The target was a recombinase domain-containing protein from Aeromonas.

Target sequence: MQRYNSTHDQFMLARAAANATYFDKLREPVEELLAFGWGYVSLASALNAKGYLTQRGKPFTRESVRTLLNNLGLSTVGAEEQECKEQ

Starting nanobody (VHH), numbered sequentially along its chain: EVQLVESGGGLVQPGGSLRLSCAASGFTFRIYWMSWVRQAPGKGLEWIGRINSNGNTDYNPSLKSLVTISRDNSKNTLYLQMNSLRAEDTATYYCAKVYYGRYYSPGNIYGLDYWGQGTTVTVSS

In silico complex, binder last:
Amino acid sequence: MQRYNSTHDQFMLARAAANATYFDKLREPVEELLAFGWGYVSLASALNAKGYLTQRGKPFTRESVRTLLNNLGLSTVGAEEQECKEQ
Amino acid sequence: EVQLVESGGGLVQPGGSLRLSCAASGFTFRIYWMSWVRQAPGKGLEWIGRINSNGNTDYNPSLKSLVTISRDNSKNTLYLQMNSLRAEDTATYYCAKVYYGRYYSPGNIYGLDYWGQGTTVTVSS
Repeated sequence: MQRYNSTHDQFMLARAAANATYFDKLREPVEELLAFGWGYVSLASALNAKGYLTQRGKPFTRESVRTLLNNLGLSTVGAEEQECKEQ
Repeated sequence: EVQLVESGGGLVQPGGSLRLSCAASGFTFRIYWMSWVRQAPGKGLEWIGRINSNGNTDYNPSLKSLVTISRDNSKNTLYLQMNSLRAEDTATYYCAKVYYGRYYSPGNIYGLDYWGQGTTVTVSS
């Protein structure tokens, strides 16, 4: 009996059990905004402008965006790129 | 398509050190949390640790003193540094892309997406 993809399949099955409808809906728009290099405040503003809401039906804040990214396994990139002391 | 390719495995003496690499392509590496897991022969999967896109790490407490995870976002590469290796560290080591960060934890590999093919580390005197 061959288990060539069994390790990979086991990981994929574990991921499927963690699937959440709300987070799946938000993943693509969040990825697009992060790829542009946006930080927490800008991301919250963009999601709010697009009409997205938190799980509790509230507008996003810096803090709720941080929580959303943690749930998605994503982070803002280059904090130094988002923050410049002399600009 | 997502691809993860581990390398750097091999034979090492007890007490030795080894650095594994994981080359990533097919996704926006710099925004994703990444993880290392391992599987010893005949054993279950063991979570080693996680690193977010900014370099902040979290480790399996039983392995924390032995391992360091790092990344180079400009090279789309994830690293695992292992020190003071022992025979029980013999395993196939895999890198993984995190999909649901909330569900990961020490000893729990839920929330991982796509795995590499693995690189085998053998620790033997």

All structures and binding outcomes described here were predicted by computation, and none was measured.

The first step, S53G in the binder's CDR2, was predicted to help binding. Ser53 had only grazed the target's Ser75, Thr76 and Val77, whereas Gly53, in a shifted pose, hydrogen-bonded to Ser75 through its backbone. Removing the side chain probably let the main chain approach this target loop more closely. The variant became the parent, the design on which further substitutions were made.

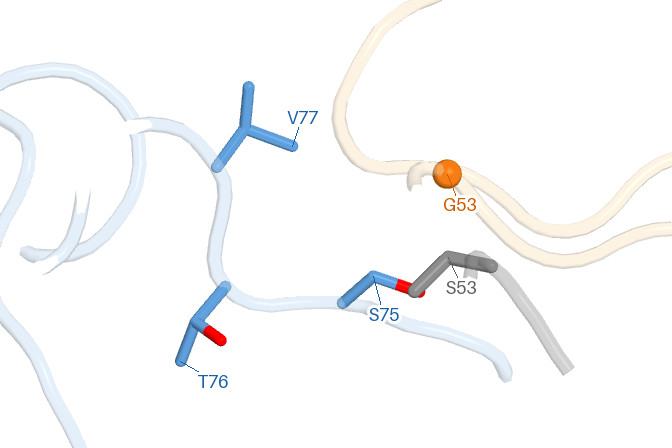
S53G near the target's Ser75, Thr76 and Val77, with the old side chain in gray, the new residue in orange and target residues in blue. In every panel, a dashed line is a polar contact in that particular model; only those that persist from model to model count as bonds in the text.

When R102D and S105D were modeled together in CDR3, the complex was stabilized. Arg102 had only brushed the target's Asn70 and Asn71, but Asp102 packed against Asn70 and formed a backbone-to-backbone hydrogen bond with it. Position 105 had no lasting contact before or after. Elsewhere, the binder's Tyr103 settled against target Asn19 and Phe23, and its Tyr32 gained a hydrogen bond to target Arg27, suggesting a better-seated binder. Both substitutions entered the parent.

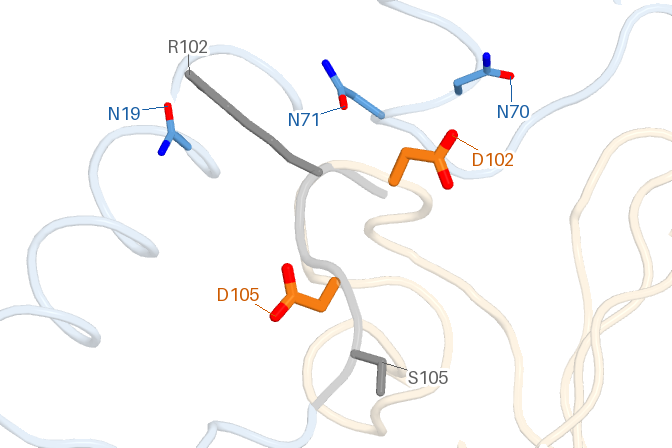
R102D and S105D, with the target's Asn19, Asn70 and Asn71.

Against this parent, R30L in CDR1 with Y99E in CDR3 lost heavily on predicted binding. Arg30 had hydrogen-bonded to the backbone of target Ala35 and rested on Val77, while Tyr99 had hydrogen-bonded to target Asp24 and Arg27. The variant could not be placed reliably. A glutamate near Asp24 might be repelled, but either substitution could have caused the loss.

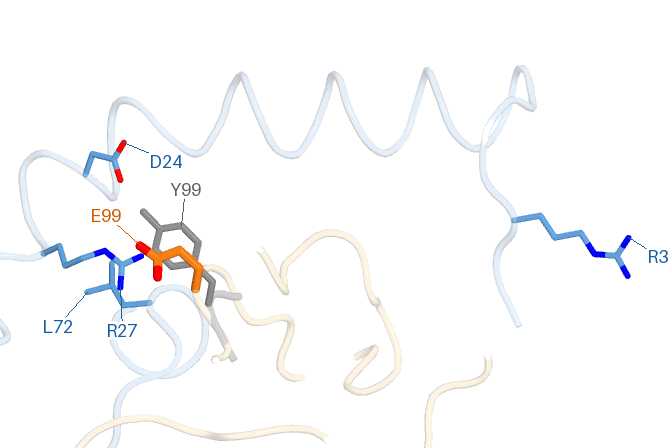
Y99E, with the target's Asp24, Arg27 and Leu72.

For binding to the target, Y99P alone was predicted to be very harmful. Tyr99 had packed against target Arg27 and hydrogen-bonded through both side chain and backbone; proline merely skimmed target Arg27 and Leu72. The pose moved, and the binder lost Tyr32's bond to Arg27 and Asp102's packing on target Asn70. Proline lacks the phenol group and constrains the backbone, and both differences may have mattered.

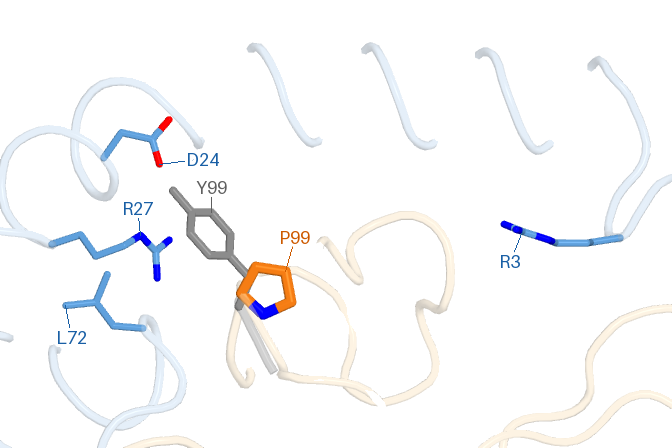
Y99P, with the target's Asp24, Arg27 and Leu72.

With Y32I in CDR1 and Y103T in CDR3, binding was expected to be comparable to the parent's. Ile32 still lay against target Leu74 but gave up tyrosine's contacts with Arg27 and Glu31. Tyr103 had engaged target Asn19, Phe23 and Asn71, whereas Thr103 only just reached Asn70 in an altered pose. The contacts did not explain why these losses cost so little. The parent was kept.

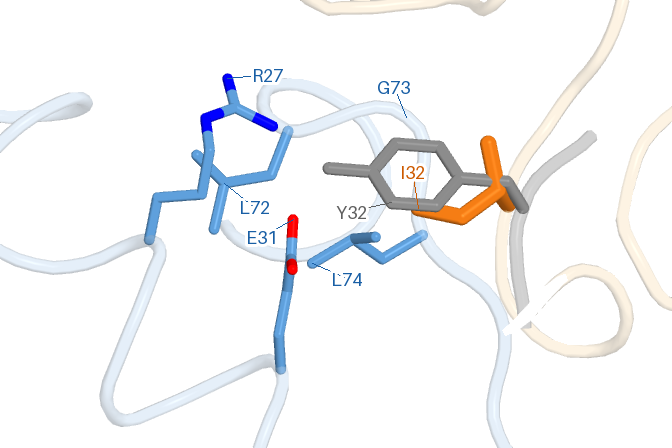
Y32I, with the target's Arg27, Glu31 and Leu74.

For this binder, N54Y in CDR2 was predicted to hinder binding severely. Tyr54 kept asparagine's hydrogen bond to the backbone of target Thr76, added one to its side chain, and packed against Ser75 and Thr76. However, the binder shifted, separating its Asp102 from target Asn70 and breaking its Tyr32 bond to target Arg27. Accommodating the ring may have pulled the other loops out of place, so local gains were a poor guide to the whole interface.

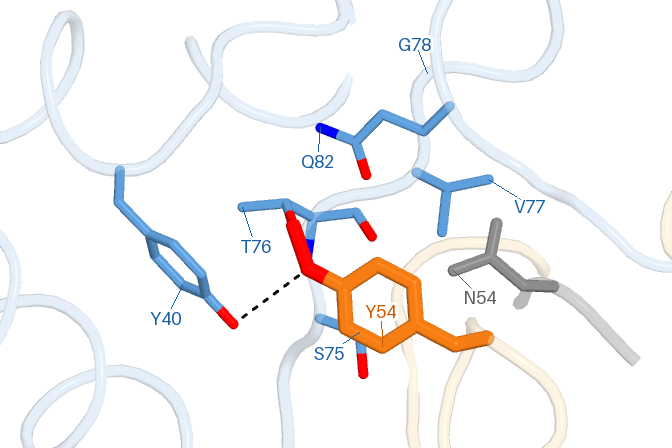
N54Y, with the target's Ser75, Thr76 and Val77.

When W33T in CDR1 and G53Y were modeled, the complex was greatly destabilized. Trp33 had lain against target Asn70, Gly73 and Leu74 and hydrogen-bonded along the stretch from Gly73 to Ser75, where the binder's Gly53 also bonded. No dependable pose emerged for the variant. Removing a broad ring and crowding a close approach were both plausible causes, and this step could not separate them.

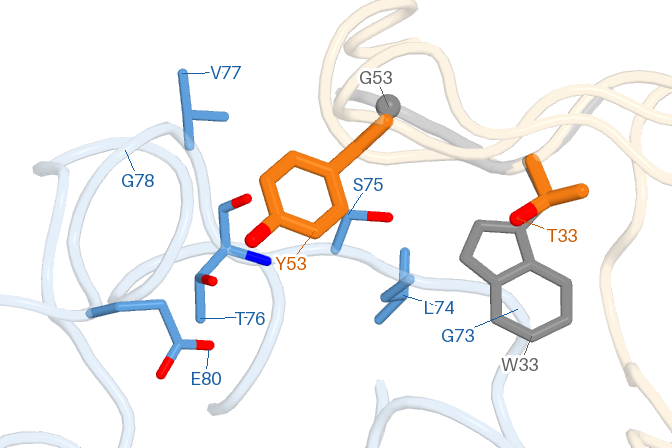
W33T and G53Y, with the variant laid onto the parent's pose beside the target's Gly73 to Gly78.

Against the parent, Y103W likely tied on predicted binding. Tryptophan kept the packing on target Asn19, Phe23 and Asn71 and the backbone hydrogen bond to Asn71, and it reached Ala20 while losing the bond to Asn19. In the shifted pose, the binder's framework Leu45 also met target Tyr4. Gains and losses may have balanced, although the earlier threonine variant also suggested a tolerant position. Tyr103 stayed.

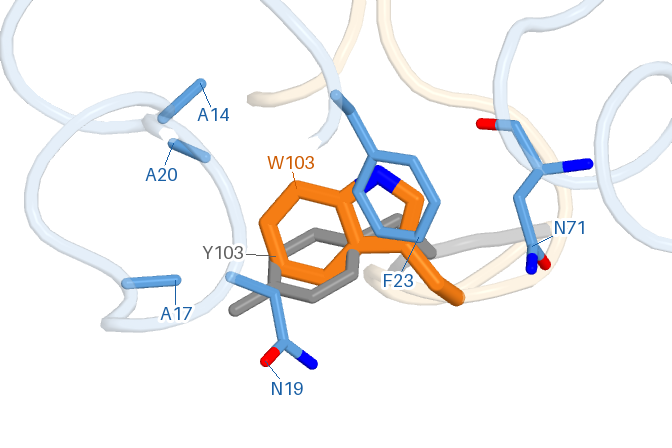
Y103W, with the old binder laid onto the new pose near the target's Asn19, Ala20, Phe23 and Asn71.

For binding to the target, Y100T in CDR3 was computed to be harmful. Tyr100 had rested on Ala20 and Phe23 in a target helix, while threonine made only glancing contact with target Asn71. The pose changed, and the binder lost Tyr32's bond to target Arg27 and Tyr103's packing on target Asn19. Threonine was probably too short to reach the surface the ring had covered.

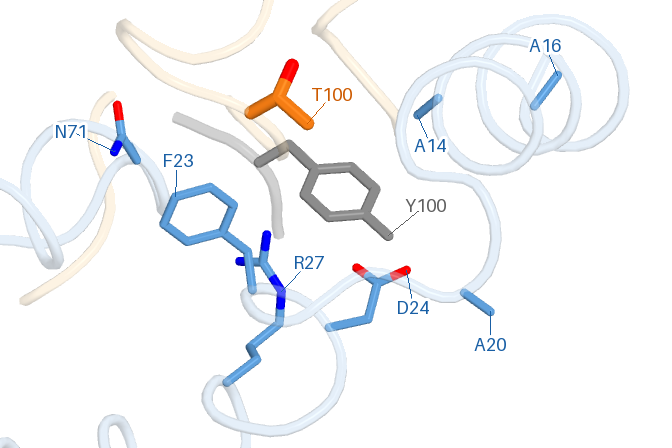
Y100T, with the target's Ala20, Phe23, Asp24 and Asn71.

With I31T in CDR1 and Y114F in CDR3, binding was expected to be much poorer. The binder's Ile31 had nestled among target Glu31, Leu34 and Leu74, with a main-chain hydrogen bond to Ser75, whereas Tyr114 had no persistent contact. The variant's pose was too uncertain to interpret. Placing a smaller, polar residue against the leucines seemed the likelier cause, though I31T was not tested alone.

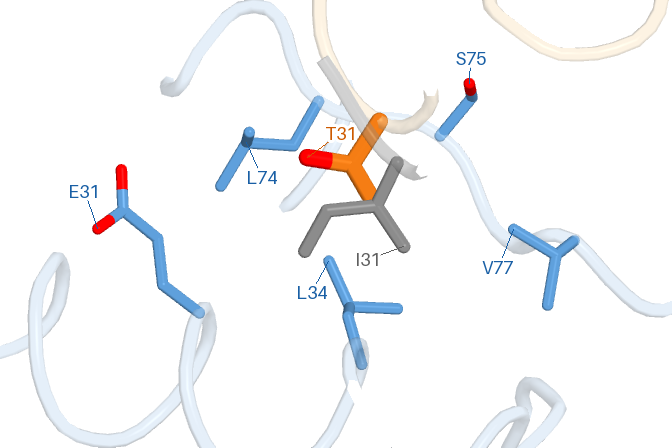
I31T, with the target's Glu31, Leu34 and Leu74.

For this binder, G53S together with Y99W was predicted to hinder binding greatly. Ser53 packed against target Ser75 but lacked glycine's backbone hydrogen bond. Trp99 retained the packing and backbone bond to target Arg27 but, having no hydroxyl, lost the side-chain bonds to Asp24 and Arg27. Because G53S reversed an earlier gain, the drop could not be assigned to tryptophan alone.

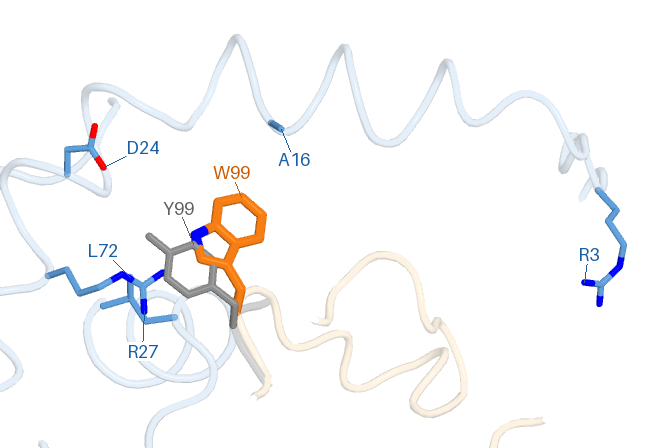
Y99W, with the target's Asp24, Arg27 and Leu72.

When Y32D and N54D were modeled, the complex was strongly destabilized. In the parent, Tyr32 had contacted target Arg27, Glu31 and Leu74, and Asn54 had bonded to the backbone of target Thr76. The variant gave no trustworthy structure. Asp32 might have been repelled by Glu31, and Asp54 could not donate a hydrogen bond as asparagine can, but both explanations remained inferences.

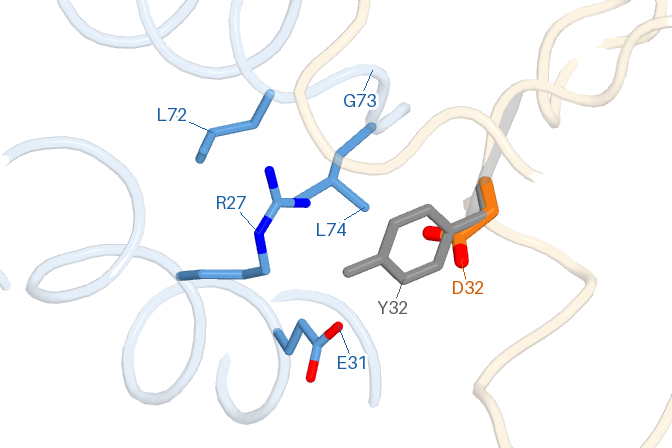
Y32D, with the variant laid onto the parent's pose near the target's Arg27, Glu31 and Leu74.

Against the parent, Y32E with D102G likely lost on predicted binding. Glu32 still touched target Leu74 but put a negative charge beside target Glu31, and the binder's Lys97 came near the similarly positive target Arg27. Gly102 gave up the backbone bond and packing with target Asn70, and Tyr103 no longer packed against target Asn19. Since uncharged isoleucine had been tolerated at position 32, repulsion plausibly contributed, alongside the change at 102.

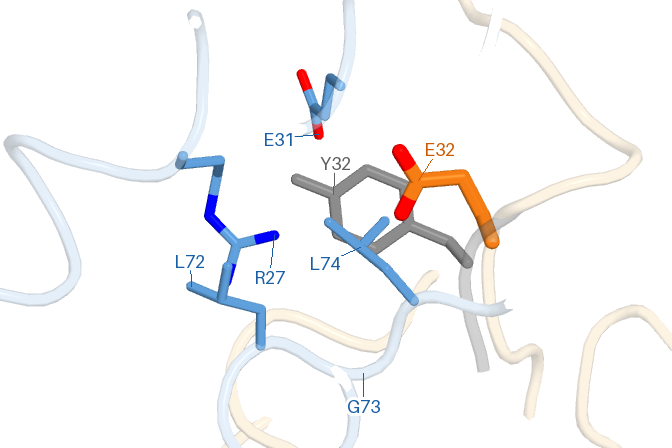
Y32E, with the target's Arg27, Glu31 and Leu74.

For predicted binding, Y114I was inconsequential. Neither residue held a consistent contact with the target from this end of CDR3, which probably explained why the ring was dispensable. The parent was still the design from the second step.

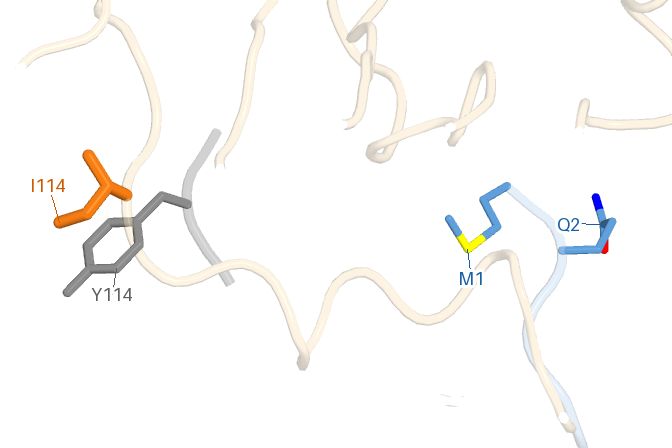
Y114I, with the target's Met1 and Gln2.

With N52D in CDR2 and G111A in CDR3, binding was expected to be better. Position 52 only grazed target Ser75 in either form, position 111 had no steady partner, and the binder's Tyr32 actually lost its bond to target Arg27. The contacts therefore did not explain the gain, though they suggested that this bond was not essential. An effect on loop shape was possible. Both substitutions were carried into the new parent.

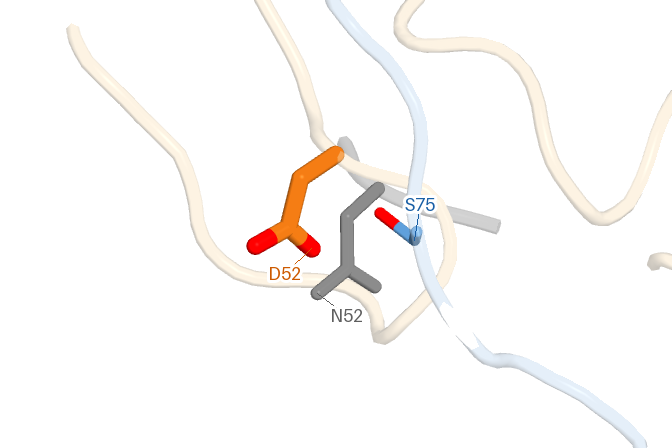
N52D, with the target's Ser75.

For this binder, W33T with D102S was predicted to hinder binding sharply. Thr33 held on to target Gly73 but lost tryptophan's contacts with Asn70, Leu74 and Ser75, and Ser102 scarcely reached Asn70. The binder also lost a hydrogen bond from Tyr100 to target Asp24 and Tyr103's packing on target Phe23. Both variants containing W33T had thus fared very poorly, implicating the tryptophan without isolating it.

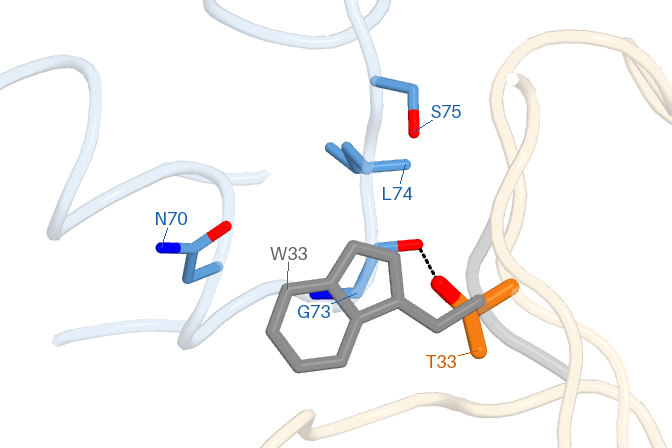
W33T, with the target's Asn70, Gly73, Leu74 and Ser75.

When N108G was modeled in CDR3, the complex was destabilized. Neither residue made a sustained target contact, yet the binder's Tyr100 lost its hydrogen bond to target Asp24. Glycine allows more backbone conformations, so it may have loosened the loop that positioned Tyr100. Asn108 was retained.

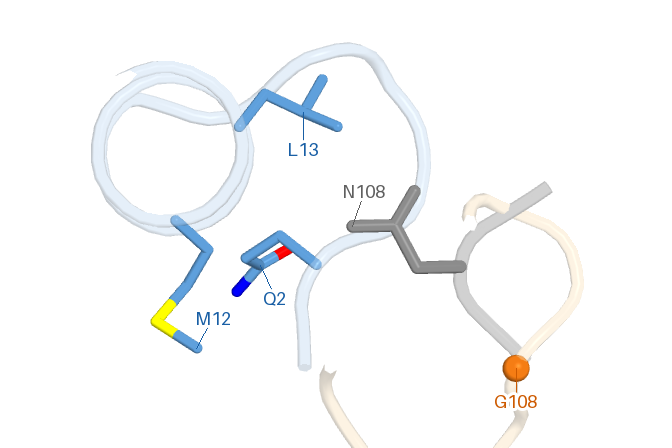
N108G, with the target's Gln2, Met12 and Leu13.

Against the parent, the reversion D102R likely lost on predicted binding. Arg102 kept the backbone hydrogen bond with target Asn70 but not the packing, and as the pose moved, the binder's Tyr103 lost its backbone bond to target Asn71. This isolated one substitution from the second step and supported a contribution from Asp102 itself, whether through size or charge.

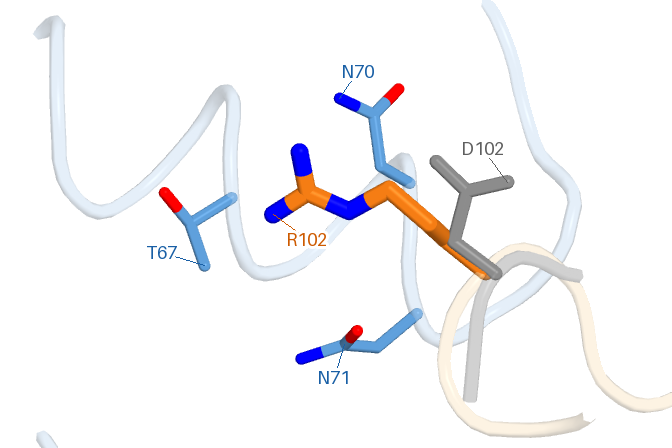
D102R, with the old binder laid onto the new pose near the target's Thr67, Asn70 and Asn71.

The best design overall came from the fifteenth step and carried N52D, S53G, R102D, S105D and G111A. Its predicted binding was far better than that of the starting nanobody, and its interface was modeled with moderate confidence.

Final sequence: EVQLVESGGGLVQPGGSLRLSCAASGFTFRIYWMSWVRQAPGKGLEWIGRIDGNGNTDYNPSLKSLVTISRDNSKNTLYLQMNSLRAEDTATYYCAKVYYGDYYDPGNIYALDYWGQGTTVTVSS

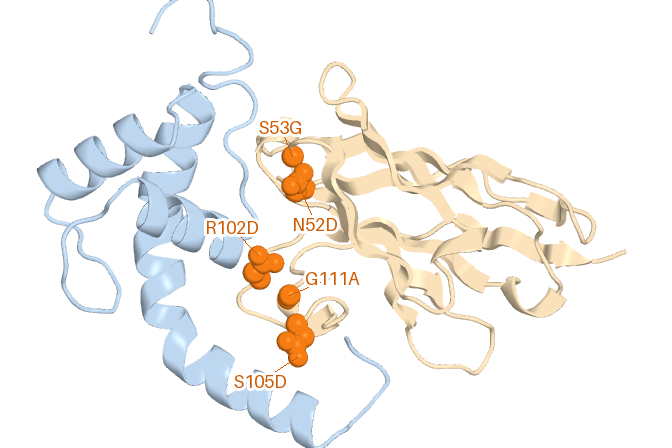
The whole final complex, with the target in pale blue, the binder in pale orange and side chains that differ from the start as orange spheres.

Taken together, the predictions favored a binder that followed the target's Asn70 to Val77 stretch with backbone hydrogen bonds and set aromatic rings against the helical surface from Asn19 to Arg27. Single substitutions gave the clearest preferences in the binder: glycine at 53 for a close approach to target Ser75, tyrosine over proline at 99 beside Asp24 and Arg27, tyrosine over threonine at 100 to reach that helix, and aspartate over arginine at 102 against Asn70. Paired substitutions argued less directly for keeping Arg30, a hydrophobic Ile31 and the large ring of Trp33. Asp52 and Ala111 were favored as a pair, while the contribution of Asp105 remained unknown.

Binder positions 103 and 114 appeared tolerant, and position 32 accepted isoleucine in the one pairing tried. The predictions argued against a bulky ring at 54, glycine at 108 and, probably, an acidic residue at 32 beside the target's Glu31. Above all, they favored keeping the binder's loops seated together over adding contacts at any one position.